Designing a nanobody against a Brenneria YrhA family protein

The site on this YrhA family protein, from an unclassified Brenneria, mixes greasy and charged chemistry. Aromatic and aliphatic side chains on its helices, strands and loops lie beside acidic and basic ones, so a binder has to cover hydrophobic surface while leaving nearby charges with partners or water. Target and binder are modelled together, and all structures and binding outcomes here are computed rather than measured.

Target sequence: MTEIEAVVIMINRLADQLDYQKNPGYLGLLPYYDFGRKIAIDQPHFWREYGAFVRLTDGFAIDGTRIFGIESDEESSEYNRLKDNNDWLTLVPDLYDERMDGLIVIGEDGTDTFVYDTVSQRFEHA

Starting nanobody: QVQLVETGGGLVQPGGSLRLSCTASGFTFSPPLATWYRQAPGKQRELVAVIIRFFNFTNYTDSVRGRFTISRDNTKNMVYLQMNSLKPEDTAVYYCNVYKNESWGQGTQVTVSS

The predicted pose of the binder on its target:
Amino acid sequence: MTEIEAVVIMINRLADQLDYQKNPGYLGLLPYYDFGRKIAIDQPHFWREYGAFVRLTDGFAIDGTRIFGIESDEESSEYNRLKDNNDWLTLVPDLYDERMDGLIVIGEDGTDTFVYDTVSQRFEHA
Amino acid sequence: QVQLVETGGGLVQPGGSLRLSCTASGFTFSPPLATWYRQAPGKQRELVAVIIRFFNFTNYTDSVRGRFTISRDNTKNMVYLQMNSLKPEDTAVYYCNVYKNESWGQGTQVTVSS
């Protein structure tokens, strides 16, 4: 069992306790986005682990904690997709800041941003 | 697409301060970035400041760095631009916008004049 699958099991238990309807799993091809910001397109460790998560639930948002999905809430103005939370550099290239280089933003809570660090190949919070 | 409402502009003397506010019309949302632009008469709209939702990242065009501060309050769905040490060349209509939104608000006029 991966760490991501264990987290999803805990999320499912919390959702049941709060009567929360979780998203169905994403069933499409993994998109292998070009995130820019010095992130290599191929990222196989990220897509294996994050892919396993979205197969179980395509993102979630419970009690102020969010993990972004691939197609979840695309038509919502809540910006819950992985792509939308990682491609902003293309909109403001003249004011780019290198502090996000190598980081894939995967979620947040009220305090922390959740990331995958492509240099260390680790899921972290900051 | 969402609608944005800018407020807080006005007439101020050089060296003065103003605080601009930006709200989304009718909805709460958390976009990954928010921006302020300004447009002086006869000129192209120019990017002034950006705030990224993550890691408290802010950045500014050189002409306002150290004088303007962009901030946001996600609980109120508000974005702000604190403008200090205002100069006549800051006179413009100021607009906010957010990630991939193609609609613009009416803007708010800032006039810096003796």

Numbering runs sequentially along each chain, without an antibody scheme. Mutations are always in the binder, and each round is compared with the template, the best design so far.

The first round, I52→R in CDR2, is predicted to diminish binding plainly. The isoleucine rests against the target's W88, whereas the arginine variant has no reliable pose. A long, charged side chain probably suits this hydrophobic spot poorly, and I52 stays.

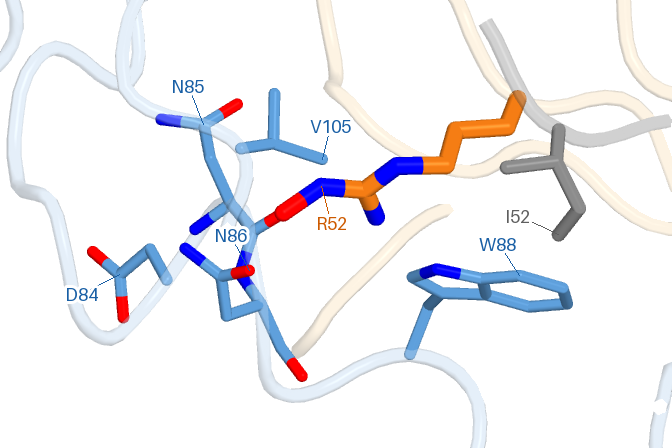
I52→R near the target's D84, N85 and W88, with the old side chain in gray, the new one in orange and target residues in blue. Only one of the repeated predictions is pictured each time, with dashes for its possible hydrogen bonds; the text follows the consensus of the predictions, so the two can differ.

F29→Y in CDR1 leaves predicted affinity about level. The phenylalanine only grazes the target's S77 and Y79, while tyrosine lies against both and also A61, R66 and N80. The binder's Y99 gains a backbone hydrogen bond with target Y79 but loses its bond to D84. The changes may offset each other, and the template is unchanged.

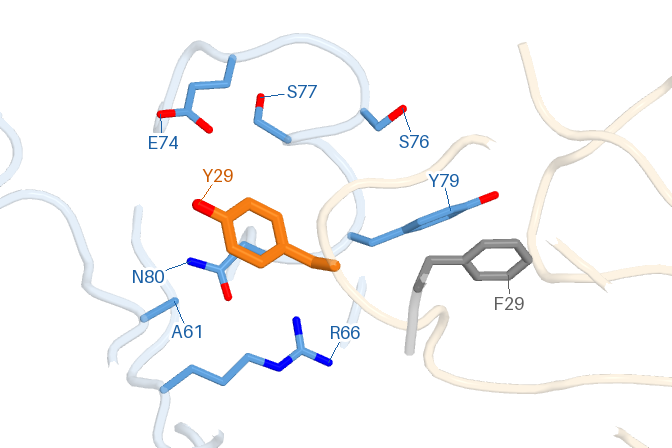
F29→Y near the target's A61, R66, S77, Y79 and N80, with the old binder laid onto the new pose.

T28→R, also in CDR1, is predicted to be tolerated, without gain. Threonine brushes the target's S77, and arginine reaches E78 to form a salt bridge. Water competes for exposed charges, which may explain why the pair adds so little. It is not kept.

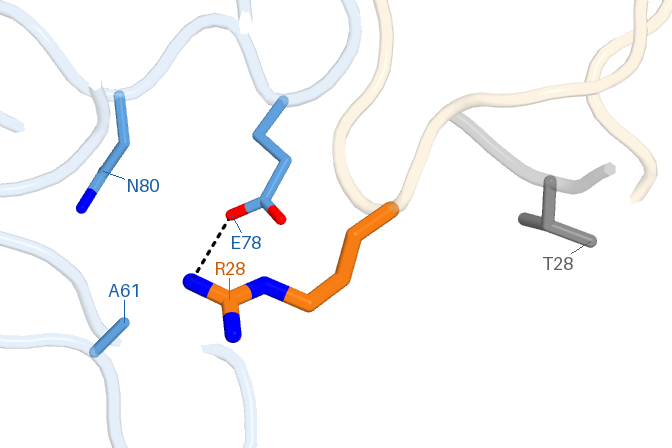
T28→R near the target's E78 and N80, with the old binder laid onto the new pose.

S30→N + P31→V is expected to enhance affinity plainly. Serine hardly meets the target, whereas N30 lies against its E78 and hydrogen-bonds to it. V31 keeps the proline's contact with target Y79, and the binder's R53 gains a hydrogen bond to that tyrosine's backbone. CDR1 may sit more snugly, though neither mutation can take the credit alone. Both enter the template.

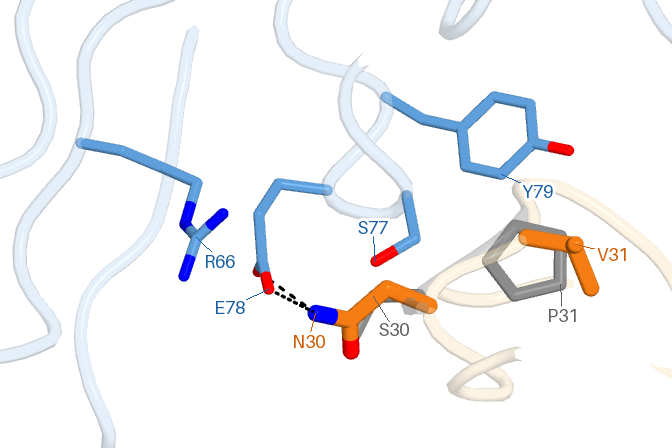
S30→N + P31→V beside the target's R66, S77, E78 and Y79.

With V50→F in CDR2, the modelled interaction gets much stronger. Valine touches the target's V92 and L95, and phenylalanine holds both while extending to W88. The larger nonpolar ring plausibly fills space over this hydrophobic patch. F50 is carried forward.

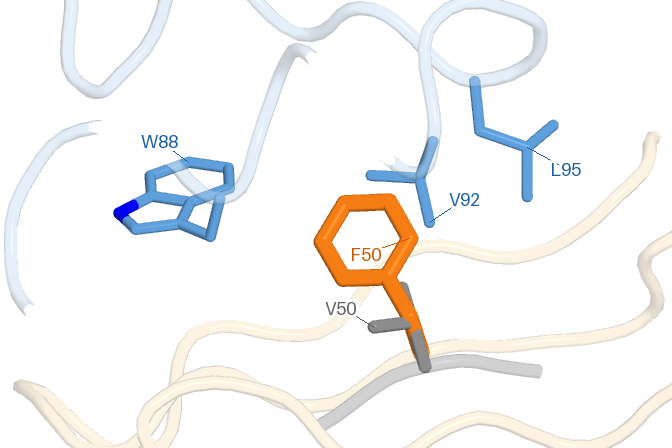
V50→F beside the target's W88, V92 and L95.

L33→I + I52→L makes little difference to predicted binding. Position 33 in CDR1 retains the target's W88 and V92 but loses L91, and position 52 still meets W88. Both swaps preserve size and hydrophobicity, which seems sufficient here. The template stands.

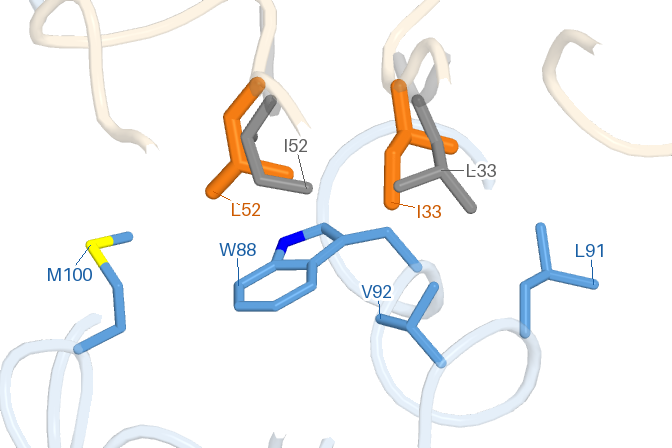
L33→I + I52→L near the target's W88, L91 and V92.

For L33→E + R53→W, predicted affinity falls sharply, and the model cannot place the binder with confidence. In the template, L33 covers the target's W88, L91 and V92, while R53 in CDR2 forms a salt bridge with E108 and hydrogen bonds with N85 and the Y79 backbone. Charging a greasy contact or removing that polar network could each be responsible. Both mutations are dropped.

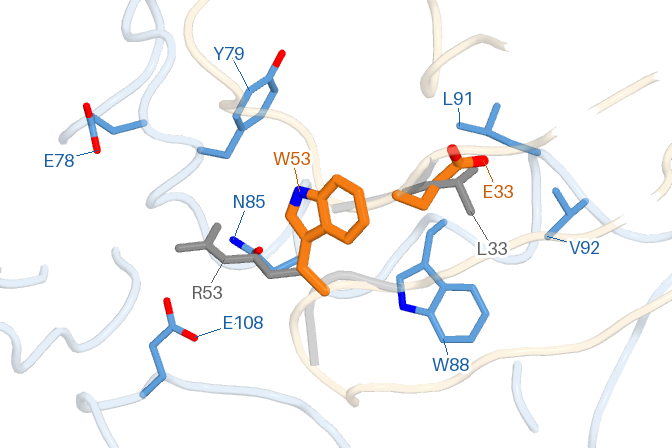
L33→E + R53→W near the target's N85, W88, L91, V92 and E108, with the variant laid onto the earlier design's pose.

P32→V is predicted to be severely damaging. The proline nestles against the target's Y79, D84 and N85, and no dependable pose remains without it. Valine is similar in size, so the ring's shape or its restraint on CDR1 is probably what matters. P32 stays.

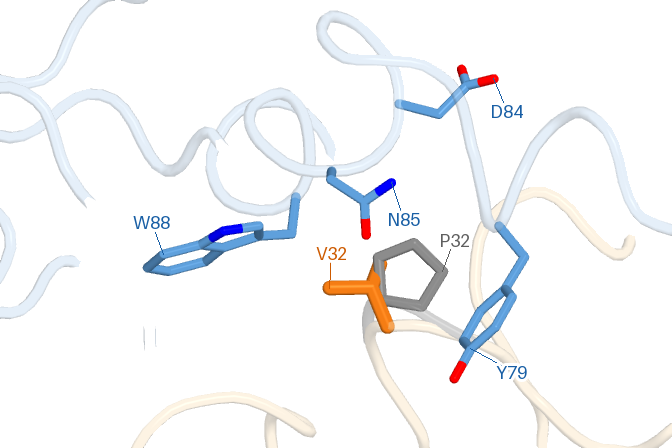
P32→V near the target's Y79, D84, N85 and W88.

L33→P is expected to reduce affinity greatly, and the pose is uncertain. Proline lacks leucine's reach toward the target's W88, L91 and V92, and it removes a backbone hydrogen-bond donor. Taken with the isoleucine and glutamate variants, this suggests a need for a projecting aliphatic side chain. Leucine is retained.

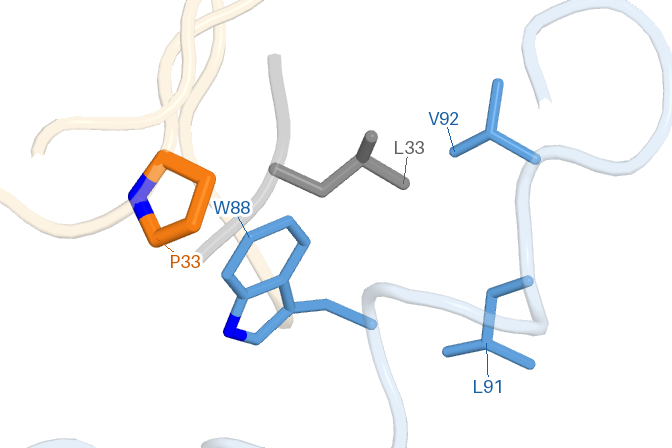
L33→P beside the target's W88, L91 and V92.

T28→I + F54→A is predicted to boost binding plainly. I28 makes no lasting target contact. In CDR2, F54 lies against the target's F68, N85, V105 and T113, of which alanine keeps only V105. Meanwhile, the binder's R53 gains packing on target E108 and a hydrogen bond to the E78 backbone. Removing bulk may let the loop settle, but the two mutations are not separated. Both join the template.

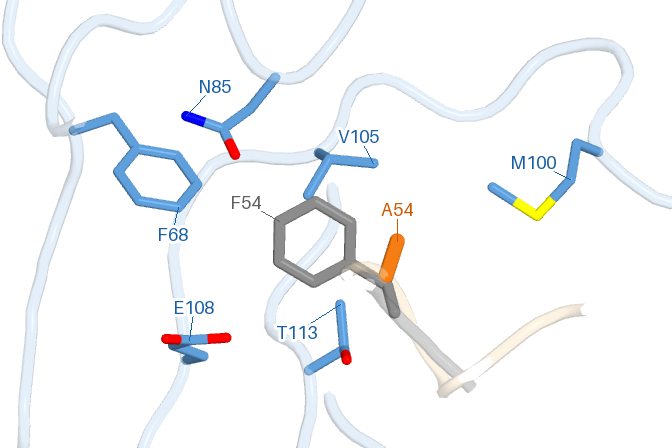
F54→A among the target's F68, N85, V105, E108 and T113.

The modelled interaction gets much weaker with F50→V + A54→H. Histidine recovers the former phenylalanine's contacts and hydrogen-bonds to the target's N85 and E108, while V50 still touches V92 and L95. These added contacts do not explain the loss, and the pair is discarded.

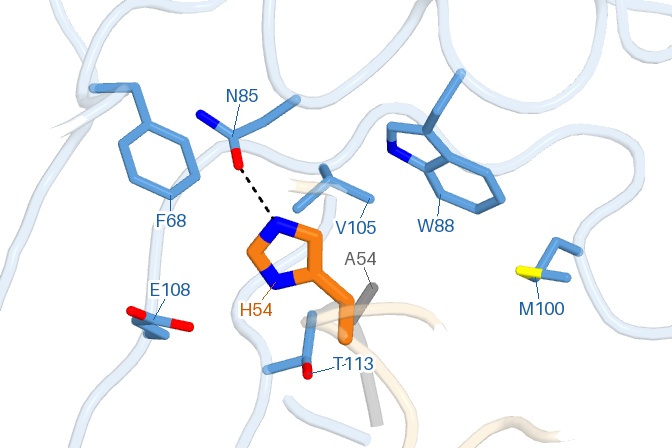
A54→H among the target's F68, N85, V105, E108 and T113.

F50→V alone is also predicted to diminish binding steeply. The reversion could therefore account for the previous round, leaving histidine's effect unclear. In this template either side chain touches the target's V92 and L95, so the ring's advantage probably lies in fuller coverage. With valine, the binder's N30 also loses target E78, and its P32 loses N85. F50 remains.

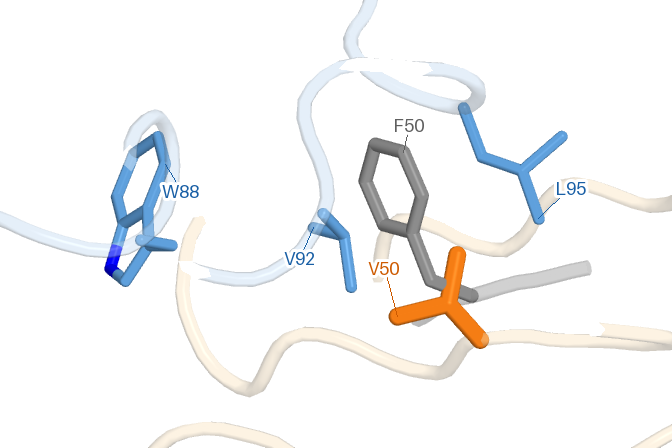
F50→V near the target's W88, V92 and L95.

A54→V + T58→I lowers predicted affinity by a wide margin, and no trustworthy pose emerges. In the template, A54 touches the target's V105, and T58 in CDR2 only skims R99. Valine's branching close to the backbone might distort the loop, but size alone is a poor explanation, since phenylalanine fits there. Isoleucine could equally be responsible, and neither is kept.

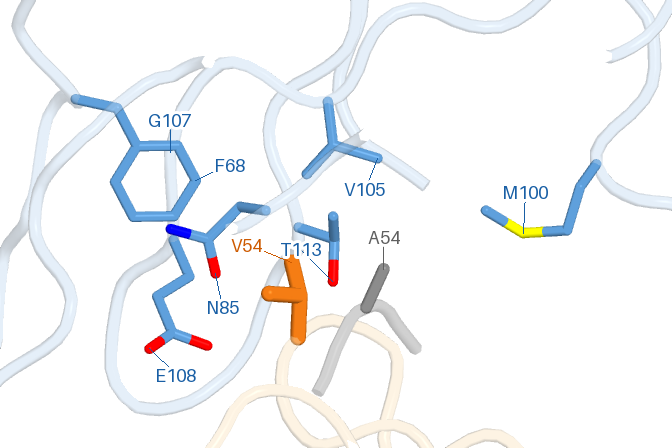
A54→V near the target's F68, N85, V105 and T113.

R53→K is predicted to be tolerated, with binding about unchanged. Lysine preserves the packing and salt bridge with the target's E108. It gives up arginine's hydrogen bonds and F68 contact, but also avoids the close approach to the target's positively charged R66. The charge pair appears to be the main requirement. The template keeps arginine.

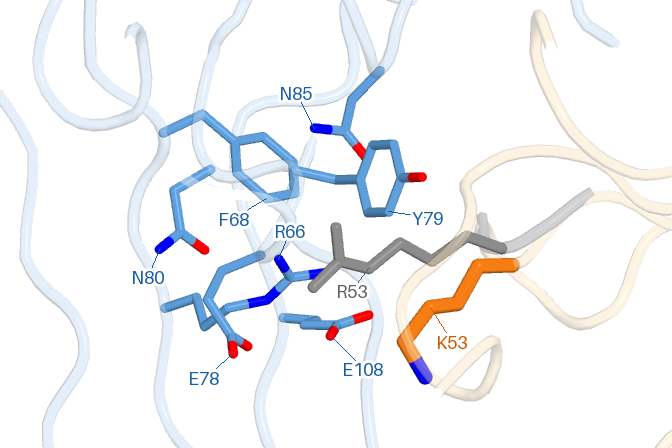
R53→K among the target's R66, F68, E78, Y79, N85 and E108.

F50→Y + K100→Y is expected to reduce affinity markedly. Y50 keeps the target's L95 and hydrogen-bonds to D97, but leaves V92. In CDR3, Y100 trades lysine's salt bridge with target D87 for contact with L91. The binder's L33 also slips off target L91 and V92. Either the hydroxyl at 50 or the lost charge could unsettle the interface, and the pair is set aside.

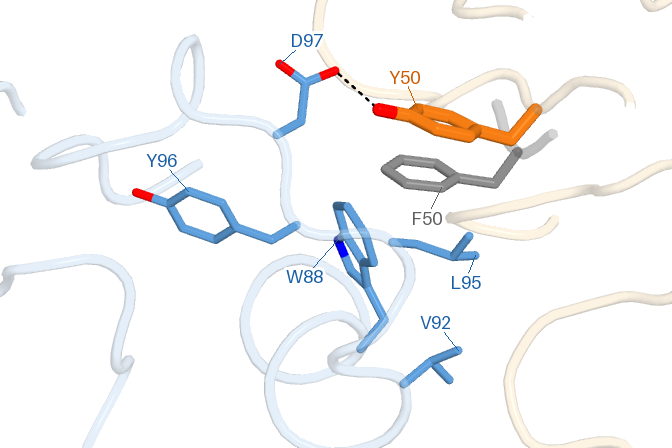
F50→Y near the target's W88, V92, L95 and D97.

F55→N + F57→K is predicted to be highly damaging, leaving no credible pose. In the template, F55 covers the target's M100, T113, V115 and A126, and F57 lies against D97, R99 and M100. Polar replacements probably strip CDR2 of hydrophobic anchorage, although their separate effects are unknown. Both phenylalanines stay.

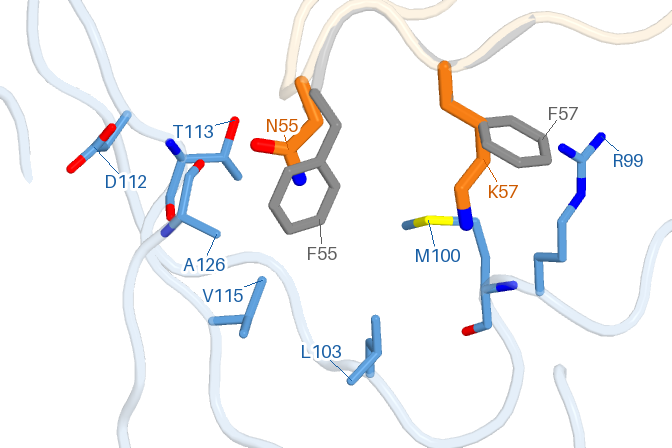
F55→N + F57→K near the target's R99, M100, T113, V115 and A126, with the variant laid onto the earlier design's pose.

The best design carries T28→I + S30→N + P31→V + V50→F + F54→A. Its modelled interface is confident, and its predicted affinity is far above that of the start.

Final nanobody: QVQLVETGGGLVQPGGSLRLSCTASGFIFNVPLATWYRQAPGKQRELVAFIIRAFNFTNYTDSVRGRFTISRDNTKNMVYLQMNSLKPEDTAVYYCNVYKNESWGQGTQVTVSS

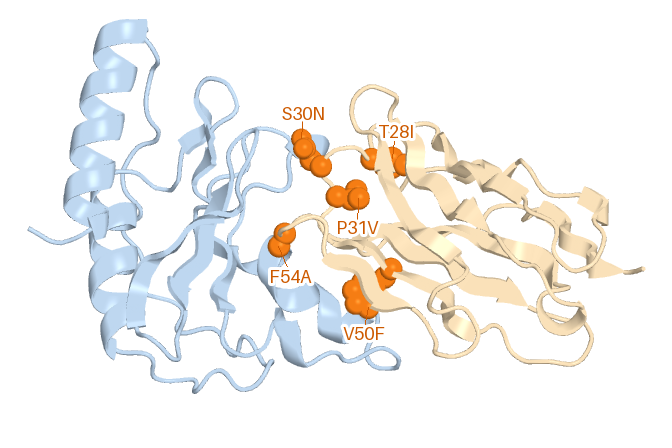
The whole final complex, with the target in pale blue, the binder in pale orange and side chains that differ from the start as orange spheres.

Above all, the predictions favor nonpolar coverage of the target's W88, L91, V92 and L95, with phenylalanine at binder position 50 and leucine or isoleucine at 33 and 52. They favor keeping binder P32 against target Y79, D84 and N85, and, judging from a joint change, aromatic rings at binder 55 and 57 around target M100. Arginine or lysine at binder 53 suits target E108. The best design also pairs its N30 with target E78 and its Y99 and K100 with target D87, and it has a small residue at 54, though none of these is tested alone. The models argue against charge on the hydrophobic patch, proline at binder 33 and shrinking binder 50. Extra contacts from binder 28 or 29 bring no clear predicted gain.